The target is small ribosomal subunit protein eS17 from Archaea, or possibly one domain of it. The site is a largely helical surface, and the binder is an antibody Fv with a heavy and a light variable domain.

Target sequence: MGNIRSQKIKRTSKELVAKYHQHLSTDFDKNKILVNKLTNVGSKRMRNRIAGYVTRIMVQIKDGKVQVIEKLAVGGATQFK

Starting design: VH: QVQLVQSGAEVKKPGSSVKVSCKASGGTFSDYNVSWVRQAPGQGLEWMGWIHPSLDDINYAQKFQGRVIITADESSNTAYMELNSLKSEDTAVYYCAKQGRYETIKGLDVEILVLGIWGQGTMVTVSS VL: DIVLTQTPLSLPVSLGDQASISCRSSQSLRKLFGFTFLHWYLQKPGQSPKLLIYKVSSRDSGVPDRFSGSGSGTDFTLKISRVEAEDLGVYFCSQSGYFTPPTFGAGTKLELK

In silico complex, binder last:
């Protein structure tokens, strides 16, 4: 399932977390509402996938396990630190 | 640069309410979190809550839950903090502050959670 | 809630002295996006607080380079290399709430001997 997530879903999710992390939570349903406000692109299915990935990132941040910026380099040409 | 101008000092009786305004000039609130912080005389700083007007996202400190109402009016570039059921221990200077700034870090716009711009403060005195 | 303990609470100085203020958190402050959101504010007499240092060591615009911040984990320090009269006031450390409410230290009053 991780390999099915497009580069676009991962990139958009990381951009939303970087910019709006104060407003996001570990609650999928709350994050879904915010993702719908912040993105007008794609289908409902795409927005739900973004909300799912955002929620996973937020859980990892809460647990202290993941440096979000450093992982962005895996999914694209942009180097992060 | 954005400047935050607050309403004037108020003297209130216990049990009443106060509504403090905070107007932005040189920018708009729709792009900002606005935090409210108070300082009792001779005391430290106490966070009360914040609002993001365009996301309609509001968060209150647990101590003030049920007594504080934070709102914003985007058309007037003004945020409001209303504190109800006032007690003498609510005597304080009440500050609004712009929370956050965006910095581009490795190709991402990252929100830095900091109170970068403060209003001048509004003294609220609660006395019988 | 994360408690920030500042020491000393009062710091008498002569102009030109070096000053050092400590801020210790009750738990290690987590890094977010590679940064620790620990900040320093100065409140001069009769004024609102003003940002000095954010993200541990970054000076805000217009803050002189005699101010420096350092630290990690639970232990953070603000240093003033040569105290000037305009530096007098109360210094607060603060942590930005992330899954917890934001909190402030009790303050350190920098004052003339």
């Amino acid at each position: 399932m991780g390999n099915i997530r497009s580069q676009k879903i991962k990139r958009t999710s990381k951009e939303l977390v970087a910019k709006y992390h104060q407003h996001l939570s570990t609650d999928f349903d709350k994050n879904k509402i915010l993702v719908n406000k912040l993105t007008n692109v794609g289908s409902k299915r795409m927005r739900n996938r973004i909300a799912g990935y955002v929620t996973r990132i937020m859980v990892q941040i809460k647990d202290g396990k993941v440096q979000v910026i450093e992982k962005l380099a895996v999914g694209g040409a942009t180097q992060f630190k | 640069q954005v400047q935050l101008v607050q309403s004037g000092a108020e003297v209130k009786k216990p049990g009443s309410s106060v509504k403090v305004s905070c107007k932005a000039s040189g920018g708009t609130f729709s792009d900002y979190n606005v935090s409210w912080v108070r300082q009792a005389p001779g005391q430290g700083l106490e966070w009360m809550g914040w609002i993001h007007p365009s996301l309609d996202d509001i968060n209150y400190a647990q101590k003030f839950q049920g007594r504080v109402i934070i709102t914003a009016d985007e058309s007037s570039n003004t945020a409001y903090m209303e504190l109800n059921s006032l007690k003498s221990e609510d005597t304080a200077v009440y500050y609004c502050a712009k929370q956050g700034r965006y910095e581009t870090i490795k190709g991402l716009d990252v929100e830095i959670l900091v109170l970068g711009i403060w209003g001048q403060g509004t003294m609220v005195t609660v006395s019988s | 809630d994360i408690v920030l303990t500042q020491t000393p609470l009062s710091l008498p100085v002569s102009l030109g002295d070096q000053a050092s203020i400590s801020c210790r958190s009750s738990q290690s402050l987590r890094k977010l996006f590679g940064f620790t959101f620990l900040h320093w504010y100065l409140q001069k007499p009769g004024q609102s607080p003003k940002l000095l240092i954010y993200k541990v060591s970054s000076r805000d615009s217009g803050v002189p380079d005699r101010f420096s911040g350092s630290g990690s984990g639970t232990d953070f320090t603000l240093k003033i290399s040569r105290v000037e009269a305009e530096d007098l006031g109360v210094y607060f450390c603060s942590q930005s709430g992330y899954f917890t409410p934001p909190t402030f230290g009790a303050g350190t009053k920098l004052e003339l001997k």

Every structure and every verdict on binding here comes from computation, with nothing measured. Binder residues carry H: or L: for the heavy or light chain, target residues have no prefix, and numbering runs sequentially along each chain.

At the start, the first two heavy-chain loops gather around Q22 and H23, CDR-H3 runs past A18 and K19, and the light chain reaches from H21 toward I61 and K62. Each design modifies the best one so far, called the working design.

## H:N33L/H:K106G

H:N33 in CDR-H1 hydrogen-bonds to Q22 and H23, while H:K106 in CDR-H3 has no lasting contact. What does H:N33L/H:K106G do to predicted binding?

It impairs it greatly, and no reliable pose emerges. Leucine cannot make asparagine's side-chain hydrogen bonds, and glycine may loosen CDR-H3, so either substitution could be responsible.

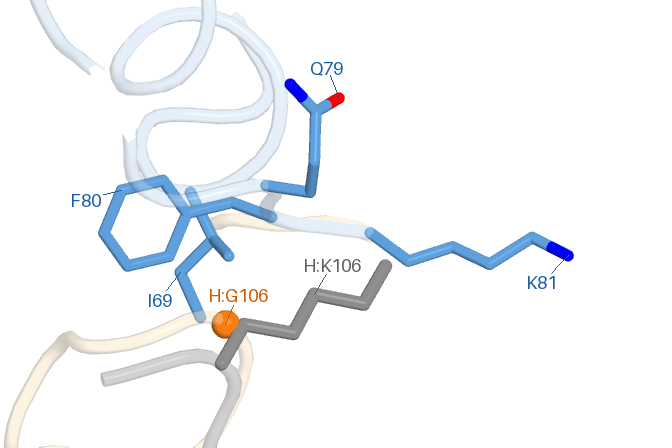
H:K106G is laid onto the earlier pose near I69, Q79, F80 and K81, with the old side chain gray, the new residue orange and the target's residues blue. Each close-up shows one of several predicted models, with close polar atoms joined by dashes; only those that persist from model to model count as bonds in the text.

## L:L32V/L:P102F

L:L32 in CDR-L1 grazes I61, and L:P102 in CDR-L3 makes no stable contact. Suppose L:L32V/L:P102F were introduced: what would happen?

Binding would be expected to weaken sharply. The binder can no longer be placed with confidence, leaving no contacts to show which substitution matters.

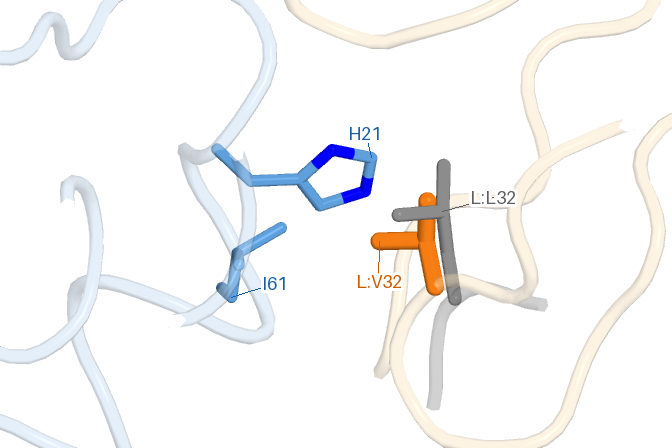
L:L32V is overlaid on the earlier pose beside H21 and I61.

## L:P102F

How does L:P102F alone, replacing that proline with no steady target partner, affect recognition?

Predicted recognition suffers badly, again without a dependable pose. This substitution is thus enough to account for the previous result. Proline restricts the backbone and may hold CDR-L3 in shape, or phenylalanine may be too bulky here.

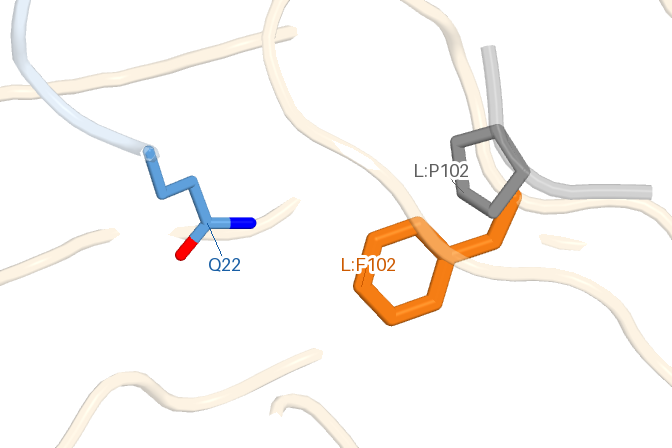
L:P102F is overlaid on the earlier pose with Q22.

## H:L108P/L:Y98W

H:L108 in CDR-H3 rests against E15 and A18, and L:Y98 in CDR-L3 against H21 and I61. Does H:L108P/L:Y98W help or harm?

It harms predicted binding severely. Both new residues keep those partners, but the backbone hydrogen bond between H:D109 and K19 disappears. Proline may distort the neighbouring backbone, though the larger tryptophan could also contribute.

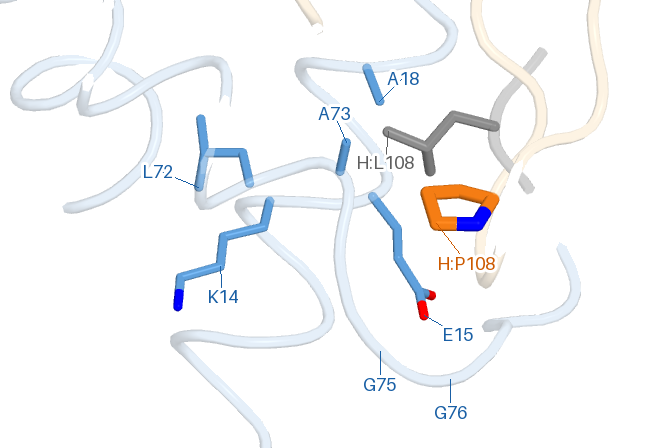
H:L108P is shown with target residues including K14, E15, A18 and L72.

## L:Y98F

L:Y98F removes only the hydroxyl from the ring lying against H21 and I61. Any effect on binding?

Essentially none is predicted, and tyrosine stays. Phenylalanine keeps both partners and adds M58, while H:L55 loses L34. The hydroxyl appears dispensable in this setting.

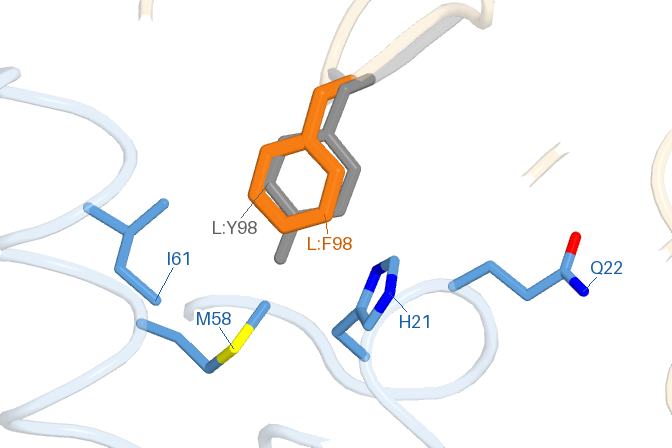
L:Y98F is shown among H21, Q22, M58 and I61.

## H:L55Y/H:E111L

H:L55 in CDR-H2 nestles among Y20, H23, L34 and L38, with a backbone hydrogen bond to K37. H:E111 in CDR-H3 bonds through its backbone to A18 and H21. What would follow from H:L55Y/H:E111L?

Modelled binding would probably fall steeply, and no trustworthy pose is found. Tyrosine may crowd leucine's mostly hydrophobic patch, or losing the acidic side chain may unsettle CDR-H3.

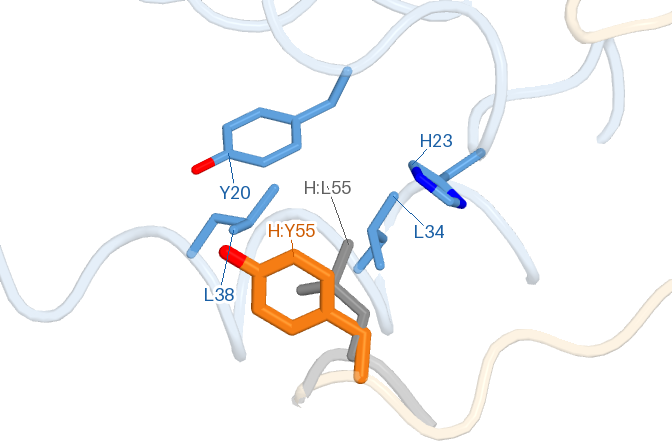
H:L55Y is overlaid on the earlier pose among Y20, H23, L34 and L38.

## H:K106M/H:G107N

Neither H:K106 nor H:G107 in CDR-H3 touches the target consistently. How well is the target recognised after H:K106M/H:G107N?

Far less well, by prediction. Methionine brushes A73 and asparagine finds no steady partner, so the contacts do not explain the drop. Perhaps the loop needs a bend that glycine adopts easily.

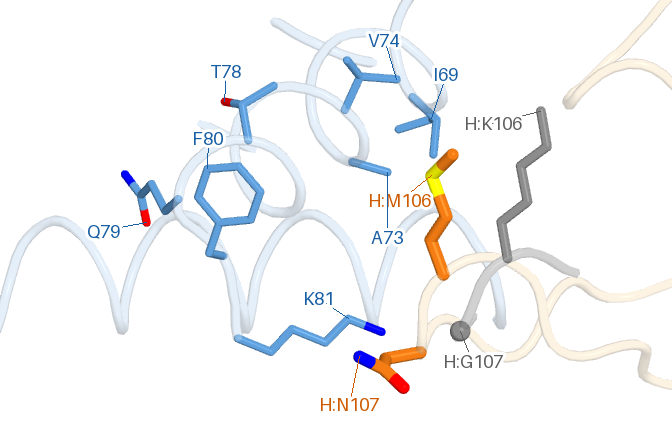
H:K106M/H:G107N is shown with I69, A73, V74 and T78 through K81.

## L:F33Y/L:F99Y

L:F33 in CDR-L1 lies against V17, A18, H21 and I69, and L:F99 in CDR-L3 against K62. Is L:F33Y/L:F99Y a help or a harm?

A considerable harm to predicted binding, with the pose left uncertain. Each ring gains a hydroxyl, which is costly to bury without a partner. That may matter in the largely nonpolar surroundings of L:F33, but neither substitution is tested alone.

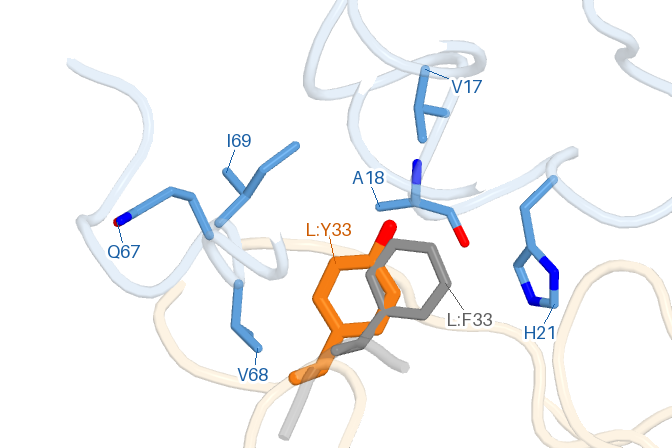
L:F33Y is shown with target residues including V17, A18, H21 and I69.

## H:L55T/H:L108K

H:L55 sits in the patch around L34 and L38, and H:L108 leans on E15 and A18. What does H:L55T/H:L108K mean for binding?

A large predicted loss, with no convincing placement on the target. Both leucines become more polar residues, which plausibly weakens nonpolar packing at one or both sites.

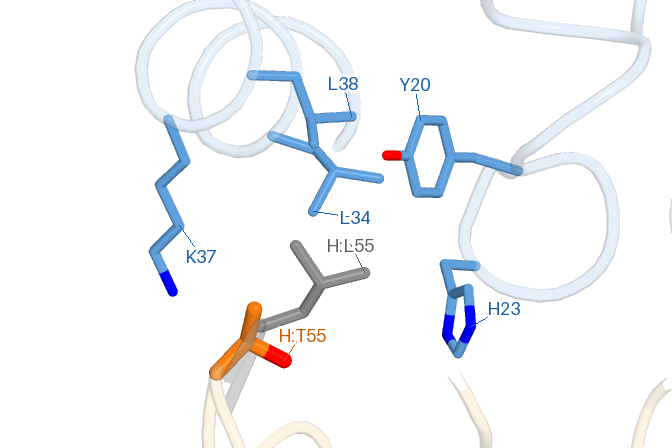
H:L55T is overlaid on the earlier pose near Y20, H23, L34, K37 and L38.

## L:L32V

Suppose L:L32V came alone, shortening the leucine that grazes I61. What would happen to binding?

It would be expected to improve, and L:L32V enters the working design. Valine lightly touches H21, I61 and V66, while L:F37 gains packing against H21 and H:K106 against E70. Since its own contacts are faint, the smaller, beta-branched residue may act by letting nearby groups settle. Its earlier pairing with L:P102F hid this benefit.

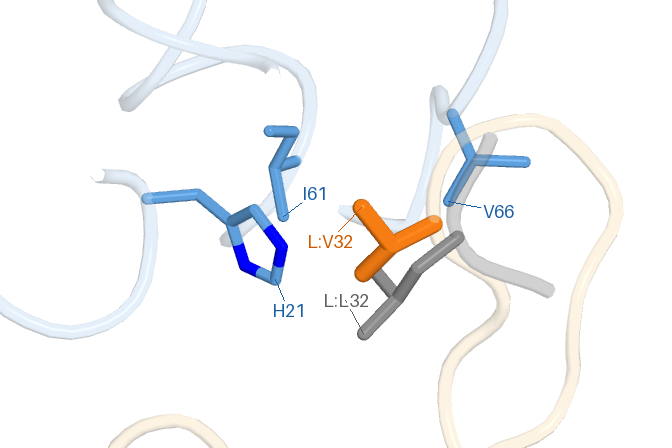
L:L32V is shown beside H21, I61 and V66.

## H:D56L/L:F37Y

H:D56 in CDR-H2 just reaches K37, and L:F37 in CDR-L1 now presses against H21. What is the effect of H:D56L/L:F37Y on recognition?

Computed recognition suffers. Leucine has no lasting contact, and tyrosine only skims H21. The cost could lie in losing a weak attraction to K37, in poorer ring packing, or in both.

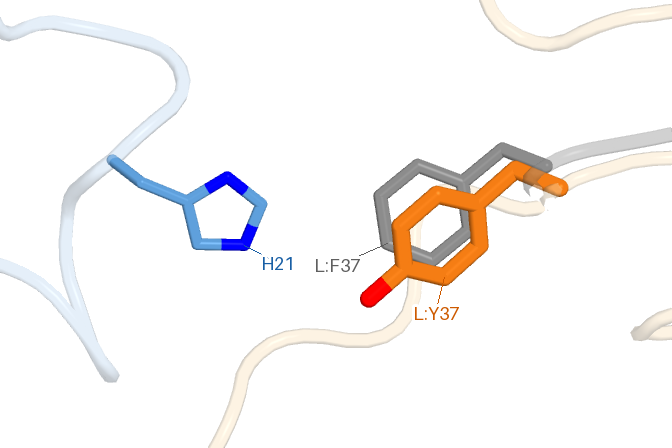
L:F37Y is shown next to H21.

## H:D109K/H:E111D

In the working design, H:D109 only brushes A18 and K19, while the backbone of H:E111 bonds to A18 and H21. Does H:D109K/H:E111D in CDR-H3 help or harm?

It helps predicted binding, and both substitutions are carried forward. H:K109 restores the backbone-to-backbone hydrogen bond with K19, and H:D111 keeps both of its predecessor's bonds. L:F99 gains M58, while H:K106 loses E70. The new side chains may position the loop's backbone better, though neither can take sole credit.

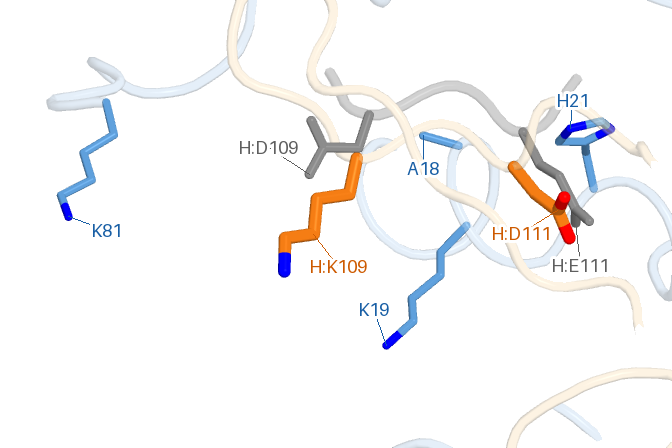
H:D109K/H:E111D is shown with A18, K19, H21 and K81.

## H:G107Q/H:L108H

H:G107 lies at the edge of contact with A77, and H:L108 now fits against K14, E15, A18 and L72. What does H:G107Q/H:L108H do to binding?

It is predicted to impair it. Glutamine holds no contact, and histidine keeps only K14. A polar ring probably fits this surface less well than leucine, and replacing glycine may also strain the loop.

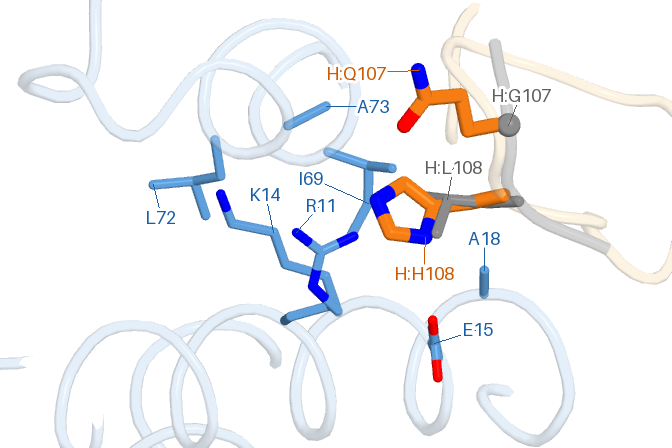
H:G107Q/H:L108H is shown with target residues including K14, E15, A18 and L72.

## H:D111G

H:D111 holds A18 and H21 through its backbone. If H:D111G removed the side chain, what would happen?

Predicted binding would weaken greatly. The backbone bonds survive, but H:N33 and H:Q99 lose their hydrogen bonds to Q22, and H:W50 loses H23. H:V110 gains I69, while H:K109 presses against K19, bringing like charges together. Glycine's flexibility or the missing negative charge may disturb the wider interface.

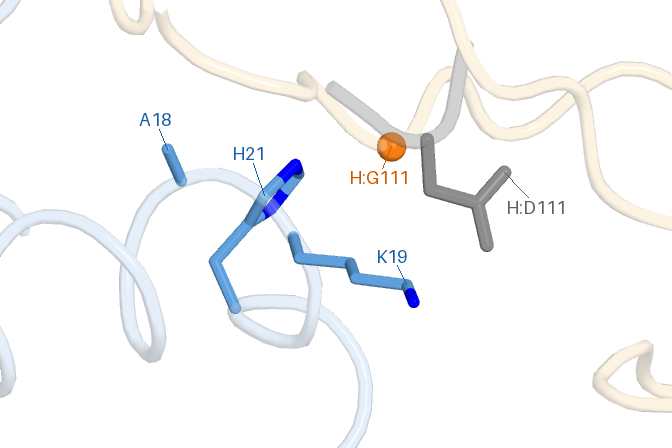
H:D111G is shown with A18, K19 and H21.

## H:K109R

H:K109 pairs its backbone with that of K19. How does recognition respond to H:K109R, which preserves the charge?

It suffers greatly in the prediction. Arginine loses the bond and merely grazes A18 and K19. H:Y102 loses K19 and H:L108 loses A18, although H:D31 gains packing against Y20 and H:D57 against H23. The broad guanidinium group may keep CDR-H3 from lying close to the helix.

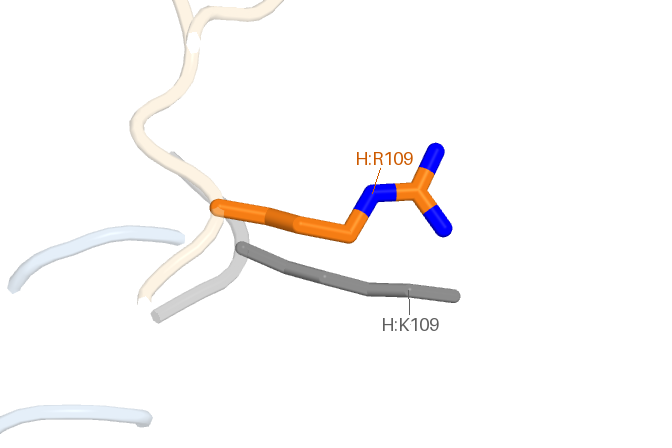
H:K109R is shown with no target residue near enough to draw.

## H:K109M

H:K109M gives the same backbone partner of K19 an uncharged side chain. Does that help or harm?

Neither, really: predicted binding is about the same, and lysine stays. Methionine preserves the backbone bond. H:L55 gains Y20, H:I105 gains I69 and H:K106 regains E70, while L:F33 loses A18. Together with the arginine result, this suggests that a slender shape matters more here than positive charge.

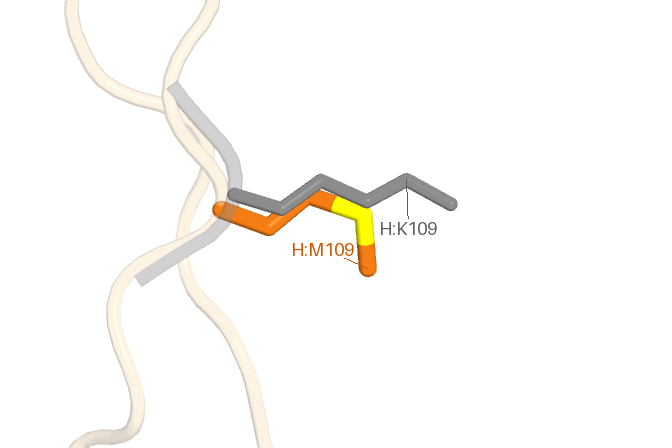
H:K109M is shown without target residues, as none is close enough.

## H:Q99T/H:L113T

Near the two ends of CDR-H3, H:Q99 hydrogen-bonds to Q22 and H:L113 rests on H21 and Q22. What does H:Q99T/H:L113T do?

It heavily impairs modelled binding. Neither threonine keeps a stable contact, the binder shifts, and H:L108 loses A18. Threonine is probably too short to reach the target from one or both positions.

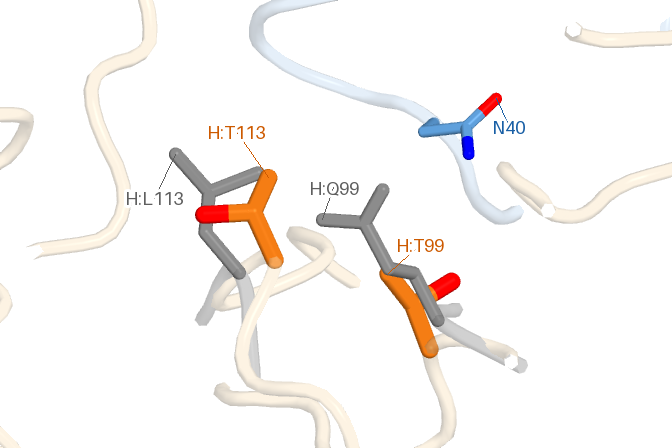
H:Q99T/H:L113T is shown near N40, with the previous binder laid onto the new pose.

## H:L108A

Suppose H:L108A trimmed the leucine that meets K14, E15, A18 and L72. What would become of binding?

It would be expected to weaken, so leucine stays. Alanine makes only glancing contact with A18, L72 and V74. Because this substitution comes alone, it is the clearest sign that leucine's nonpolar bulk contributes here.

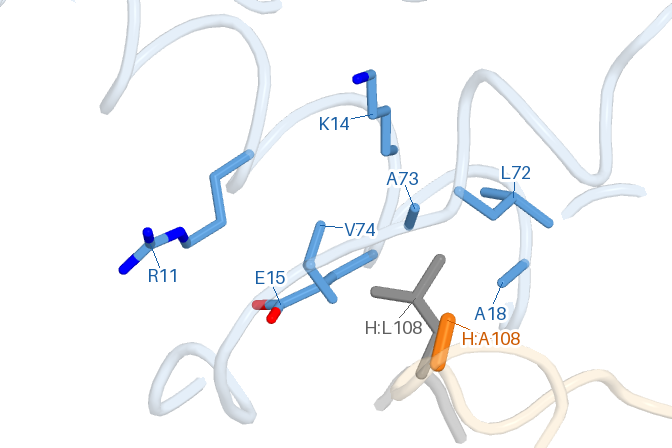
H:L108A is shown with target residues including K14, E15, A18, L72 and V74.

## The final design and what the target favors

The best design overall carries L:L32V and H:D109K/H:E111D. It is predicted to bind far better than the start, with a confidently modelled interface.

Final design: VH: QVQLVQSGAEVKKPGSSVKVSCKASGGTFSDYNVSWVRQAPGQGLEWMGWIHPSLDDINYAQKFQGRVIITADESSNTAYMELNSLKSEDTAVYYCAKQGRYETIKGLKVDILVLGIWGQGTMVTVSS VL: DIVLTQTPLSLPVSLGDQASISCRSSQSLRKVFGFTFLHWYLQKPGQSPKLLIYKVSSRDSGVPDRFSGSGSGTDFTLKISRVEAEDLGVYFCSQSGYFTPPTFGAGTKLELK

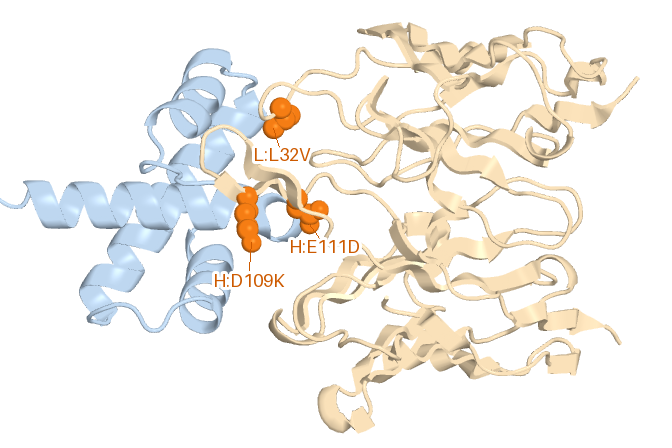
The final complex shows the target in pale blue and the binder in pale orange, with the side chains changed from the start as orange spheres.

The predictions favor a binder that surrounds H21, Q22 and H23. Polar side chains at H:N33, H:Q99 and H:D57 supply hydrogen bonds, while H:L113 and the rings of H:W50, H:H52, L:F33, L:F37 and L:Y98 provide packing. On the flanks, leucine suits H:55 against L34 and L38 and H:108 against A18 and L72. L:F99 covers T26, M58, I61 and K62, and H:D31 forms a salt bridge with K19.

They also favor a CDR-H3 backbone that bonds to A18, K19 and H21, with lysine or methionine at H:109 and aspartate at H:111, along with a compact valine at L:32.

The single substitutions they most clearly disfavor are phenylalanine at L:102, alanine at H:108, arginine at H:109 and glycine at H:111. Paired substitutions caution, less conclusively, against making the hydrophobic contacts more polar, removing the partners of Q22 or replacing H:G107. Even a side chain that scarcely meets this target may shape a loop that does.